The target is a DUF4304 domain-containing protein from Micrococcales.

Target sequence: MSRNVIQTTIDDFMKSAGFSKKSGSWYRTTDEVITVVELQKSQYGLQYFVNIGLWLRPLGKATAPKEQVCHVRTRLSGLVGNEEGQLEALLDLGVPTPDSERAEKLTTFFEAHMGPALEPVASLESLRAGAGRKVVAASLVRGPAQGLLAV

Starting binder sequence: NKLTMEELVEHGLKEIRKFIKENDDEPDEEDIPYITFQISWIAQDMAKDKKEKEELKKLLIKEFFG

Predicted starting complex, target first:
Amino acid sequence: MSRNVIQTTIDDFMKSAGFSKKSGSWYRTTDEVITVVELQKSQYGLQYFVNIGLWLRPLGKATAPKEQVCHVRTRLSGLVGNEEGQLEALLDLGVPTPDSERAEKLTTFFEAHMGPALEPVASLESLRAGAGRKVVAASLVRGPAQGLLAV
Amino acid sequence: NKLTMEELVEHGLKEIRKFIKENDDEPDEEDIPYITFQISWIAQDMAKDKKEKEELKKLLIKEFFG
């Protein structure tokens, strides 16, 4: 089964960023946080979404939690400000774009937005009071994590 | 080809109920923000543009919780 350009581009980026793929998600484990990135295909078209979950290890044991059960959940499109529309078009195979152009532009987007978003979420300190606070502010934070993250 | 807003709401409500069944058969008041967040994602998944997304989100919240 061949993979499309969105799938290959995100896989290349996530592996170069040090994440390990399992099933349909990419994982990075630190002492405090398991970071989960999921590529989700819309059931209603050719649109894809990049979902980001944070499993806060003090709150429970897990090795490869699914994004939807994570303590902090957000979407890359919610982290890119006024560039949301451009990102959504690049993640939509219904918008005609040559594969090489889509791959190049998606890589640029991931380097500019996803890399910086994933960098500060590896520790509780950064999520509570550092650069990770911006990611938390754009996220669903489940009840147990609200106390841990002071939100 | 295109679904009407009424059809989108009907499909969205089914997706919300499926999500609840898969994550918690008996949701409580602590789950309301979590379900509301998922409604936003479902609307984003189904809508063709931002205007439709916001309208669908509003209707799903109203129909599911109202």

All structures and binding effects described here, however plausible, are computed rather than measured.

The first variant has leucine in place of Phe37, in the binder's second helix, and the calculation rates it about level with the starting design. Neither can be placed reliably on the target, so there are no contacts to compare. The starting design remains the current lead.

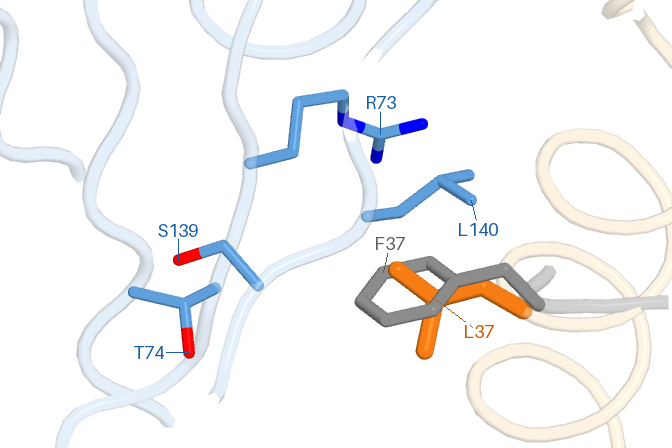
Leucine (orange, the new side chain) in place of Phe37 (gray, the old one), with target residues Arg73, Thr74 and Leu140 in blue. Only one of the repeated predictions is pictured each time, with dashes for its possible hydrogen bonds; the text goes by what most predictions agree on, which may be fewer bonds.

Aspartate in place of Trp41, one turn along the same helix, is disfavored by the calculation and set aside. The binding mode is uncertain both before and after, so it is only an inference that this position needs a large aromatic side chain.

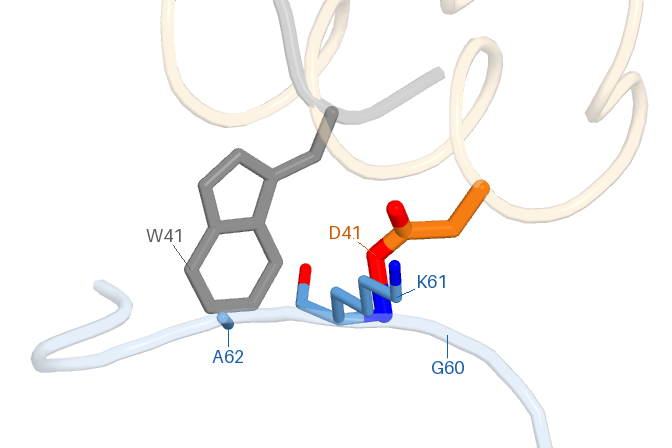
Aspartate in place of Trp41, with the old binder laid onto the new pose near target residues Gly60, Lys61 and Ala62.

Valine in place of Phe37 is disfavored, and the complex remains poorly defined. Valine is smaller than leucine or phenylalanine, and its branched β-carbon suits a helix less well. Either property might explain why it fares worse than both.

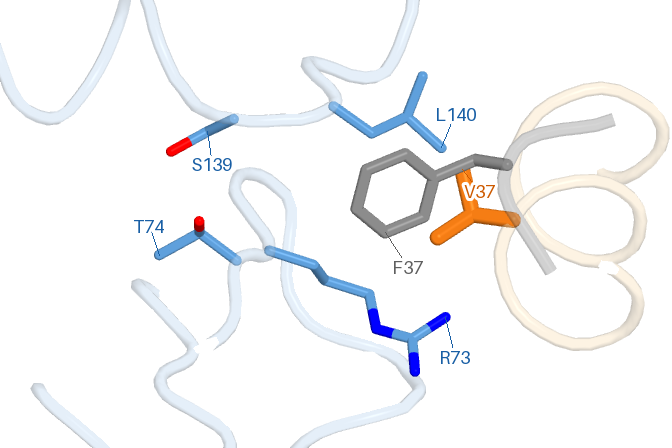
Valine in place of Phe37, beside target residues Arg73, Thr74, Ser139 and Leu140.

Lysine in place of Glu63, in the third helix, makes little difference to the calculation. Reversing this charge brings no dependable model of the complex, and the mutation is not kept.

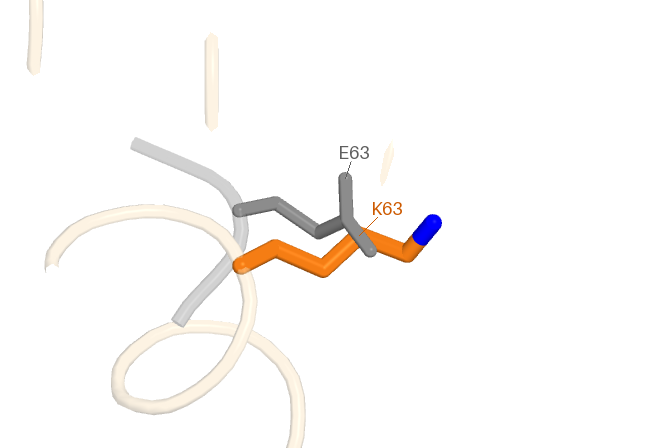
Lysine in place of Glu63, with no target residue near enough to be drawn.

Aspartate in place of Tyr34, in the second helix, is strongly favored by the calculation and gives a new lead. The binder now takes up a well-defined position, with Asp34 resting against the target's Leu140 and Arg142 and forming a salt bridge with the arginine. Pairing a carboxylate with this positively charged loop residue plausibly helps to locate the helix.

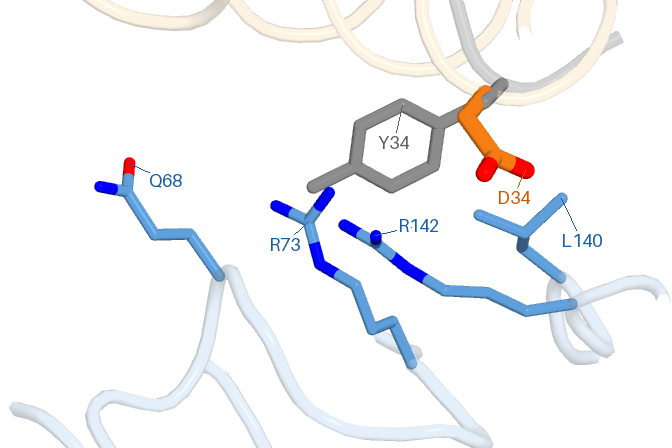
Aspartate in place of Tyr34, among target residues Gln68, Arg73, Leu140 and Arg142.

With tyrosine in place of Leu8, in the first helix, the variant is neither favored nor disfavored. Neither side chain makes a lasting contact with the target. A salt bridge appears elsewhere, between binder Lys48 and target Asp92, but brings no overall advantage, and leucine stays.

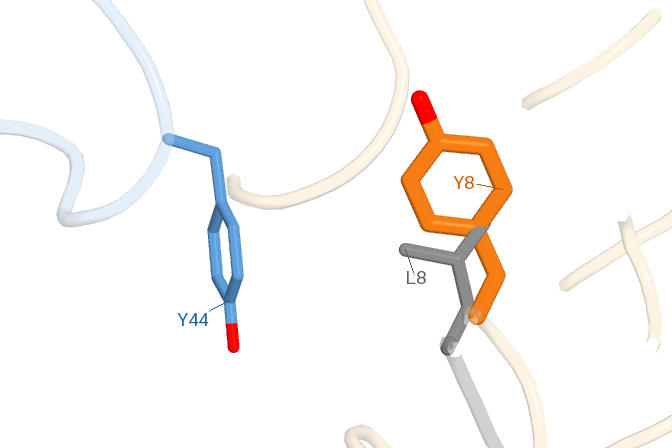
Tyrosine in place of Leu8, shown with the target's Tyr44.

The calculation favors leucine in place of Ala47, in the loop after the second helix, and this variant becomes the current lead. Residue 47 has no consistent contact with the target in either form, but its neighbors gain some. Binder Asp45 now lies against target Tyr44, while binder Lys48 forms a hydrogen bond to target Gln47 and a salt bridge with target Asp92. The larger side chain may act indirectly, by steadying this end of the helix.

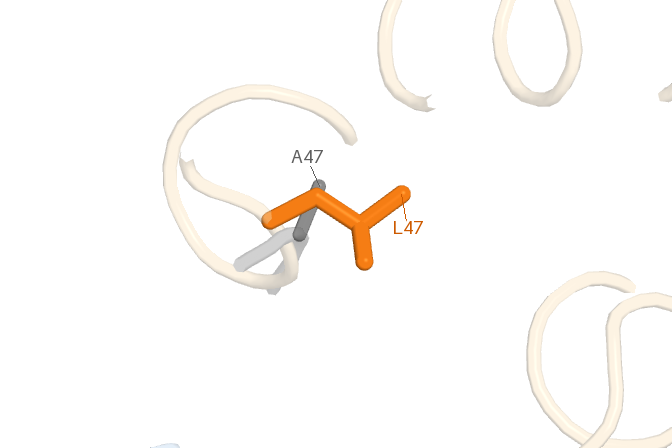
Leucine in place of Ala47, with no target residue within drawing distance.

Tyrosine in place of Asp45, near the end of the second helix, is strongly disfavored. In the current lead, Asp45 sits against the target's Ser42 and Tyr44, with hydrogen bonds to Ser42 and to the backbone of Gln43 in the same loop. With tyrosine, no reliable complex emerges. A bulky ring probably cannot reproduce the close polar fit of a small carboxylate.

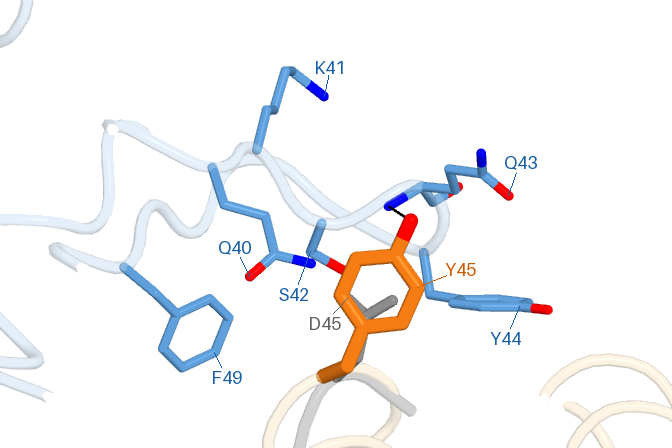
Tyrosine in place of Asp45, beside target residues Ser42, Gln43, Tyr44 and Phe49.

A variant combining alanine in place of Asp34, leucine in place of Phe37 and glutamate in place of Gln38 is disfavored by a wide margin. Ala34 only grazes the target and cannot form the salt bridge to its Arg142, which also loses a hydrogen bond from binder Asn23. Leu37 still meets the target's Arg73 and Leu140, and Glu38 forms a salt bridge with Arg73 where glutamine made a hydrogen bond. The weakened hold on Arg142 is a plausible cause, but the effects cannot be separated, and none of these second-helix mutations is kept.

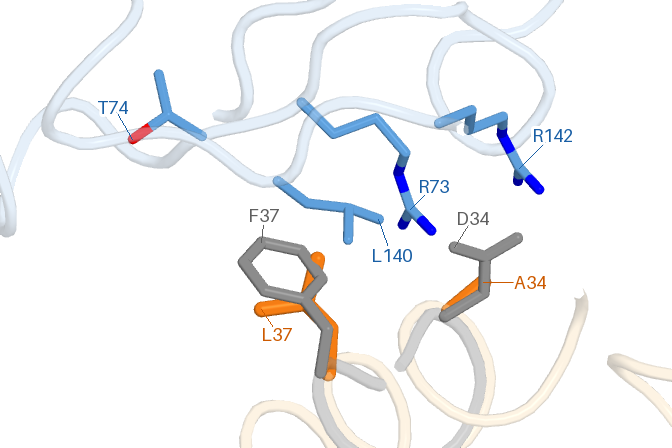
Leucine in place of Phe37 and alanine in place of Asp34, with target residues Arg73, Leu140 and Arg142.

Glutamine in place of His11, tyrosine in place of Asp34 and tyrosine in place of Trp41 are together strongly favored, and all pass into the current lead. In the first helix, Gln11 lies against target Tyr44 and hydrogen-bonds to it, whereas histidine scarcely reached it. Tyr34 gives up the salt bridge to target Arg142 but stays against that residue and bonds to the backbone of target Gln68. Trp41 covered the target's Asn51, Glu67, Thr74 and Arg75; the smaller Tyr41 still leans on Arg75 and adds hydrogen bonds to the backbone of Thr74 and Arg75.

Other first-helix contacts shift too. The binder's Glu15, Phe19 and Asn23 engage the target's Tyr44, Gln68 and Val69, respectively, while hydrogen bonds from binder Glu22 to target Gln68 and from binder Asn23 to target Arg142 disappear. Tyrosine may suit this surface because its ring can rest on an arginine while its hydroxyl reaches exposed backbone. No single mutation can be credited, however, and Tyr34 was also present in the poorly defined starting complex, so its value seems to depend on its surroundings.

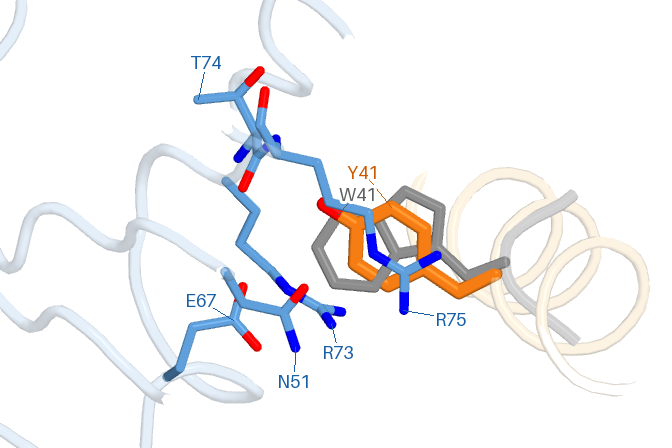
Tyrosine in place of Trp41, with target residues Asn51, Glu67, Thr74 and Arg75.

Aspartate in place of Gln38 is strongly disfavored by the calculation. The glutamine hydrogen-bonds to Arg73 on a target strand, and after the mutation the binder has no settled position. An acid might seem a natural partner for arginine, but aspartate may be too short. Glutamate did reach Arg73 earlier, in a combination that was also disfavored, so neither variant argues for a charge here.

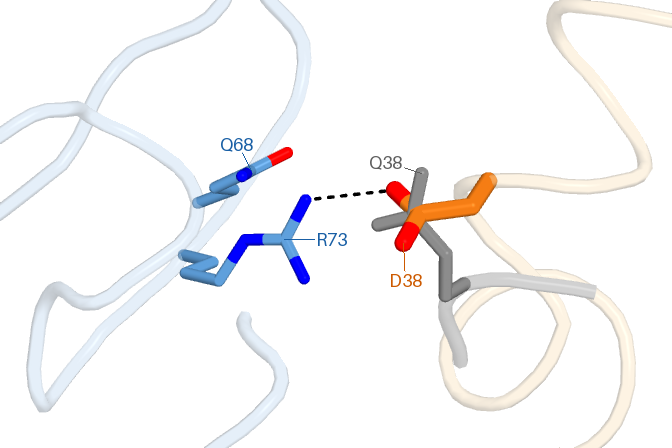
Aspartate in place of Gln38, near the target's Gln68 and Arg73.

The calculation strongly disfavors glutamate in place of Tyr34. Glu34 touches target Leu140 and forms a salt bridge with target Arg142, but the bond to the backbone of target Gln68 is gone. Also lost are the links from binder Glu15, Asn23 and Asp31 to target Gln43, Val69 and Arg142, respectively. Although aspartate helped here in an earlier setting, the present interface appears to rely on the reach and ring of tyrosine, which is retained.

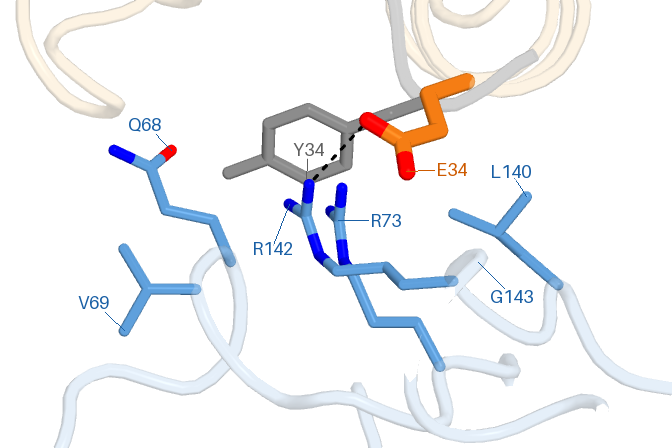
Glutamate in place of Tyr34, among target residues Gln68, Val69, Leu140 and Arg142.

Lysine in place of Glu15, leucine in place of Gln44 and serine in place of Asp45 make a variant that is heavily disfavored. In the current lead, Glu15 hydrogen-bonds to the target's Gln43 and Tyr44, Gln44 bonds to its Arg75, and Asp45 fits against its Ser42 loop and Phe49. The variant yields no trustworthy complex. Disturbing so much polar bonding at once is a likely cause, though the share of each mutation is unknown.

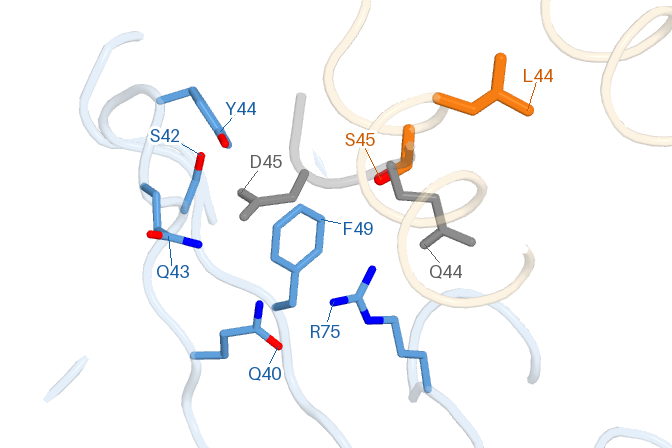
Serine in place of Asp45 and leucine in place of Gln44, laid onto the earlier design's pose beside target residues Ser42, Tyr44, Phe49 and Arg75.

Leucine in place of Asp45 is strongly disfavored. It fits against the target's Gln40, Ser42, Tyr44 and Phe49, and its backbone still bonds to Ser42, but the side-chain hydrogen bonds to Ser42 and the target's Gln43 backbone are lost. Elsewhere, binder Gln44 gains contact with target Phe49, and binder Asn23 leaves target Val69. Nonpolar contact apparently cannot repay the loss of the carboxylate's bonds.

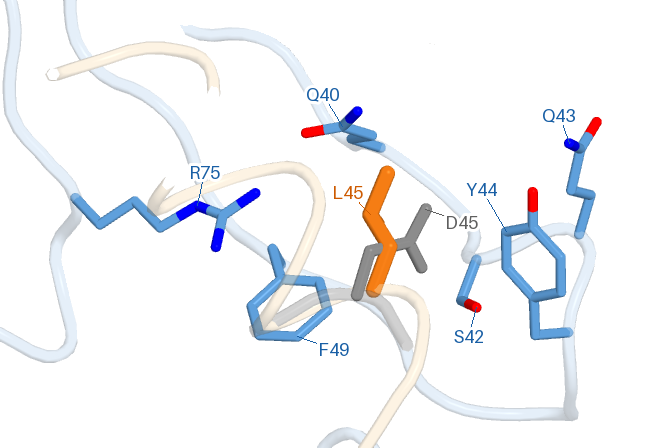
Leucine in place of Asp45, with target residues Gln40, Ser42, Gln43, Tyr44 and Phe49.

The calculation is essentially indifferent to lysine in place of Glu22, in the first helix. Glutamate only brushes the target's Lys66 and Gln68, and lysine only brushes Gln68, which suggests a peripheral position that accepts either charge. Binder Tyr34 gains contact with target Leu140, but the current lead is unchanged.

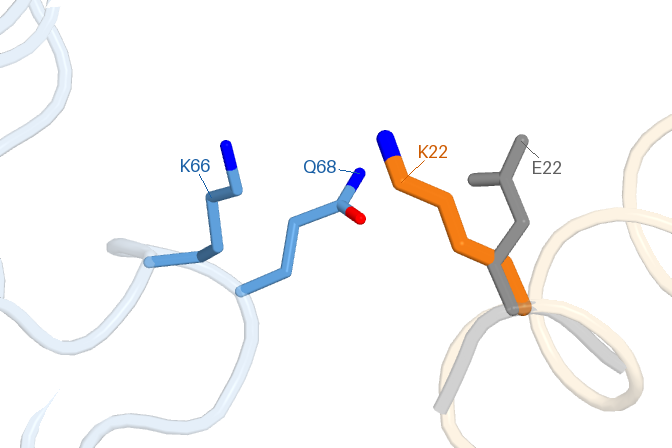
Lysine in place of Glu22, near the target's Lys66 and Gln68.

Asparagine in place of Phe19, glutamine in place of Glu22 and glutamate in place of Phe37 are, as a set, strongly disfavored. The binding mode becomes uncertain. In the current lead, Phe19 rests on target Gln68, and Phe37 on target Arg73 and Leu140. Since position 22 tolerated lysine, exchanging the rings for polar groups is the likelier cause, although neither exchange is tested alone.

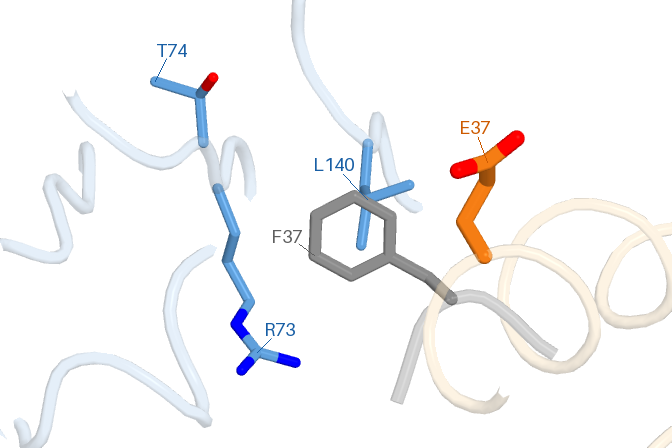
Glutamate in place of Phe37, beside target residues Arg73, Thr74 and Leu140.

With glutamine in place of Asp45, the variant is strongly disfavored and cannot be positioned with confidence. Glutamine can form hydrogen bonds, but it is longer than aspartate and uncharged. Taken with the other replacements here, this suggests that the target's loop at Ser42 and Gln43 selects for both short reach and a carboxylate.

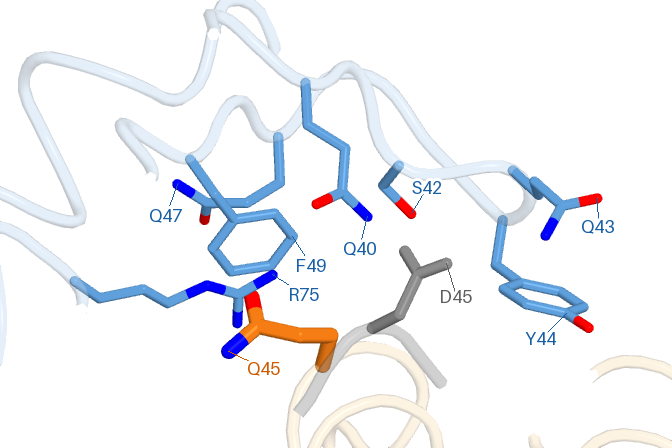
Glutamine in place of Asp45, laid onto the earlier design's pose with target residues Ser42, Gln43, Tyr44 and Phe49.

A variant carrying leucine in place of Gln11, phenylalanine in place of Tyr41 and asparagine in place of Lys48 is disfavored by a large margin. It lacks the amide that bonds to target Tyr44, the hydroxyl suited to the backbone of target Thr74 and Arg75, and the charged amine that reaches target Gln47, Glu88 and Asp92. No dependable complex remains. These polar groups probably matter collectively, but the result does not rank them.

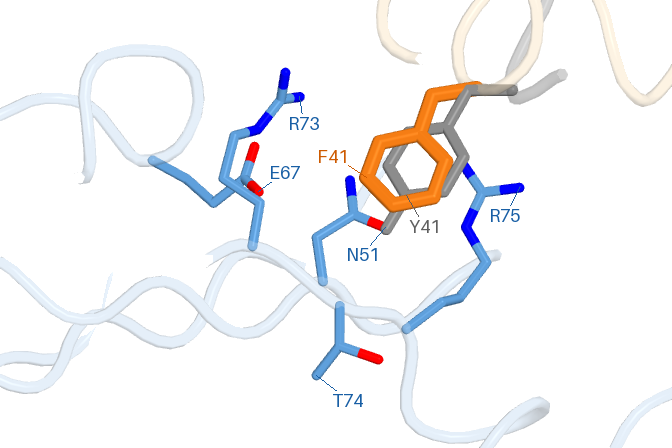
Phenylalanine in place of Tyr41, with target residues Asn51, Glu67, Thr74 and Arg75.

Leucine in place of Asp24, in the loop after the first helix, is favored by the calculation and is kept. Aspartate had no persistent contact with the target, and leucine only skims its Arg142. Binder Tyr34 gains contact with target Leu140, while binder Asp31 loses its salt bridge to Arg142. These small shifts do not clearly explain the gain.

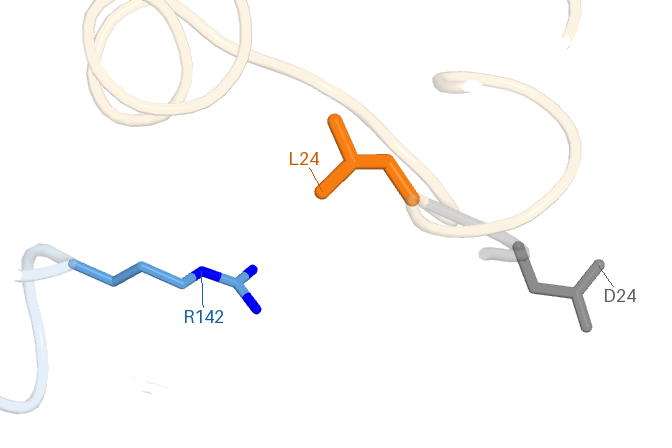
Leucine in place of Asp24, near the target's Arg142.

This variant is the best overall, strongly favored over the starting design and with a confidently predicted interface. It carries glutamine in place of His11, leucine in place of Asp24, tyrosine in place of Trp41 and leucine in place of Ala47, while position 34 has returned to tyrosine.

Final binder sequence: NKLTMEELVEQGLKEIRKFIKENLDEPDEEDIPYITFQISYIAQDMLKDKKEKEELKKLLIKEFFG

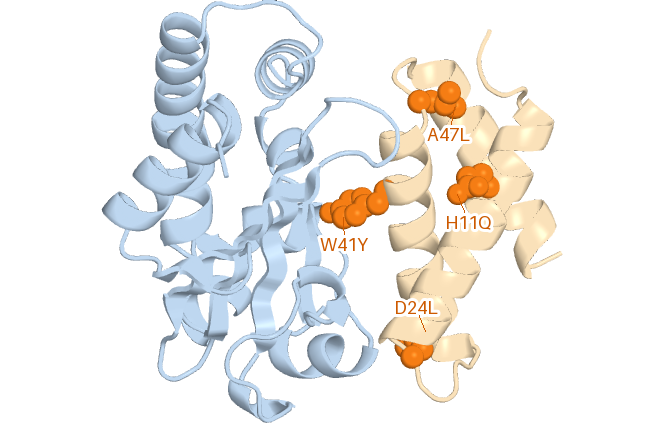
The whole final complex, with the target in pale blue, the binder in pale orange and the side chains that differ from the start as orange spheres.

Against this target, the predictions favor a binder whose second helix combines aromatic contact with closely fitted hydrogen bonds. The clearest preference is for aspartate at position 45, facing the target's Ser42, Gln43 and Tyr44. In the final setting, tyrosines at 34 and 41 lie against target Arg142 and Arg75 and bond to the target's backbone, although the evidence for Tyr41 comes from combined mutations. Position 37 appears to need a sizable hydrophobic side chain over target Arg73 and Leu140, and position 38 a glutamine directed at Arg73.

Around this core, with individual contributions less certain, the binder's Gln11, Glu15 and Met46 meet the target's Gln43 and Tyr44 loop, and binder Phe19 and Asn23 cover target Gln68 and Val69. Binder Gln44 bonds to target Arg75, and binder Lys48 offers a positive charge to target Asp92. Leucine is favored at binder loop positions 24 and 47 despite little direct contact. The predictions argue against bulky or uncharged replacements for Asp45, valine at 37, aspartate at 38 or 41, and glutamate at 34 once tyrosine is bonded there. Although the target presents several arginines, a new salt bridge to one of them does not by itself ensure better predicted binding.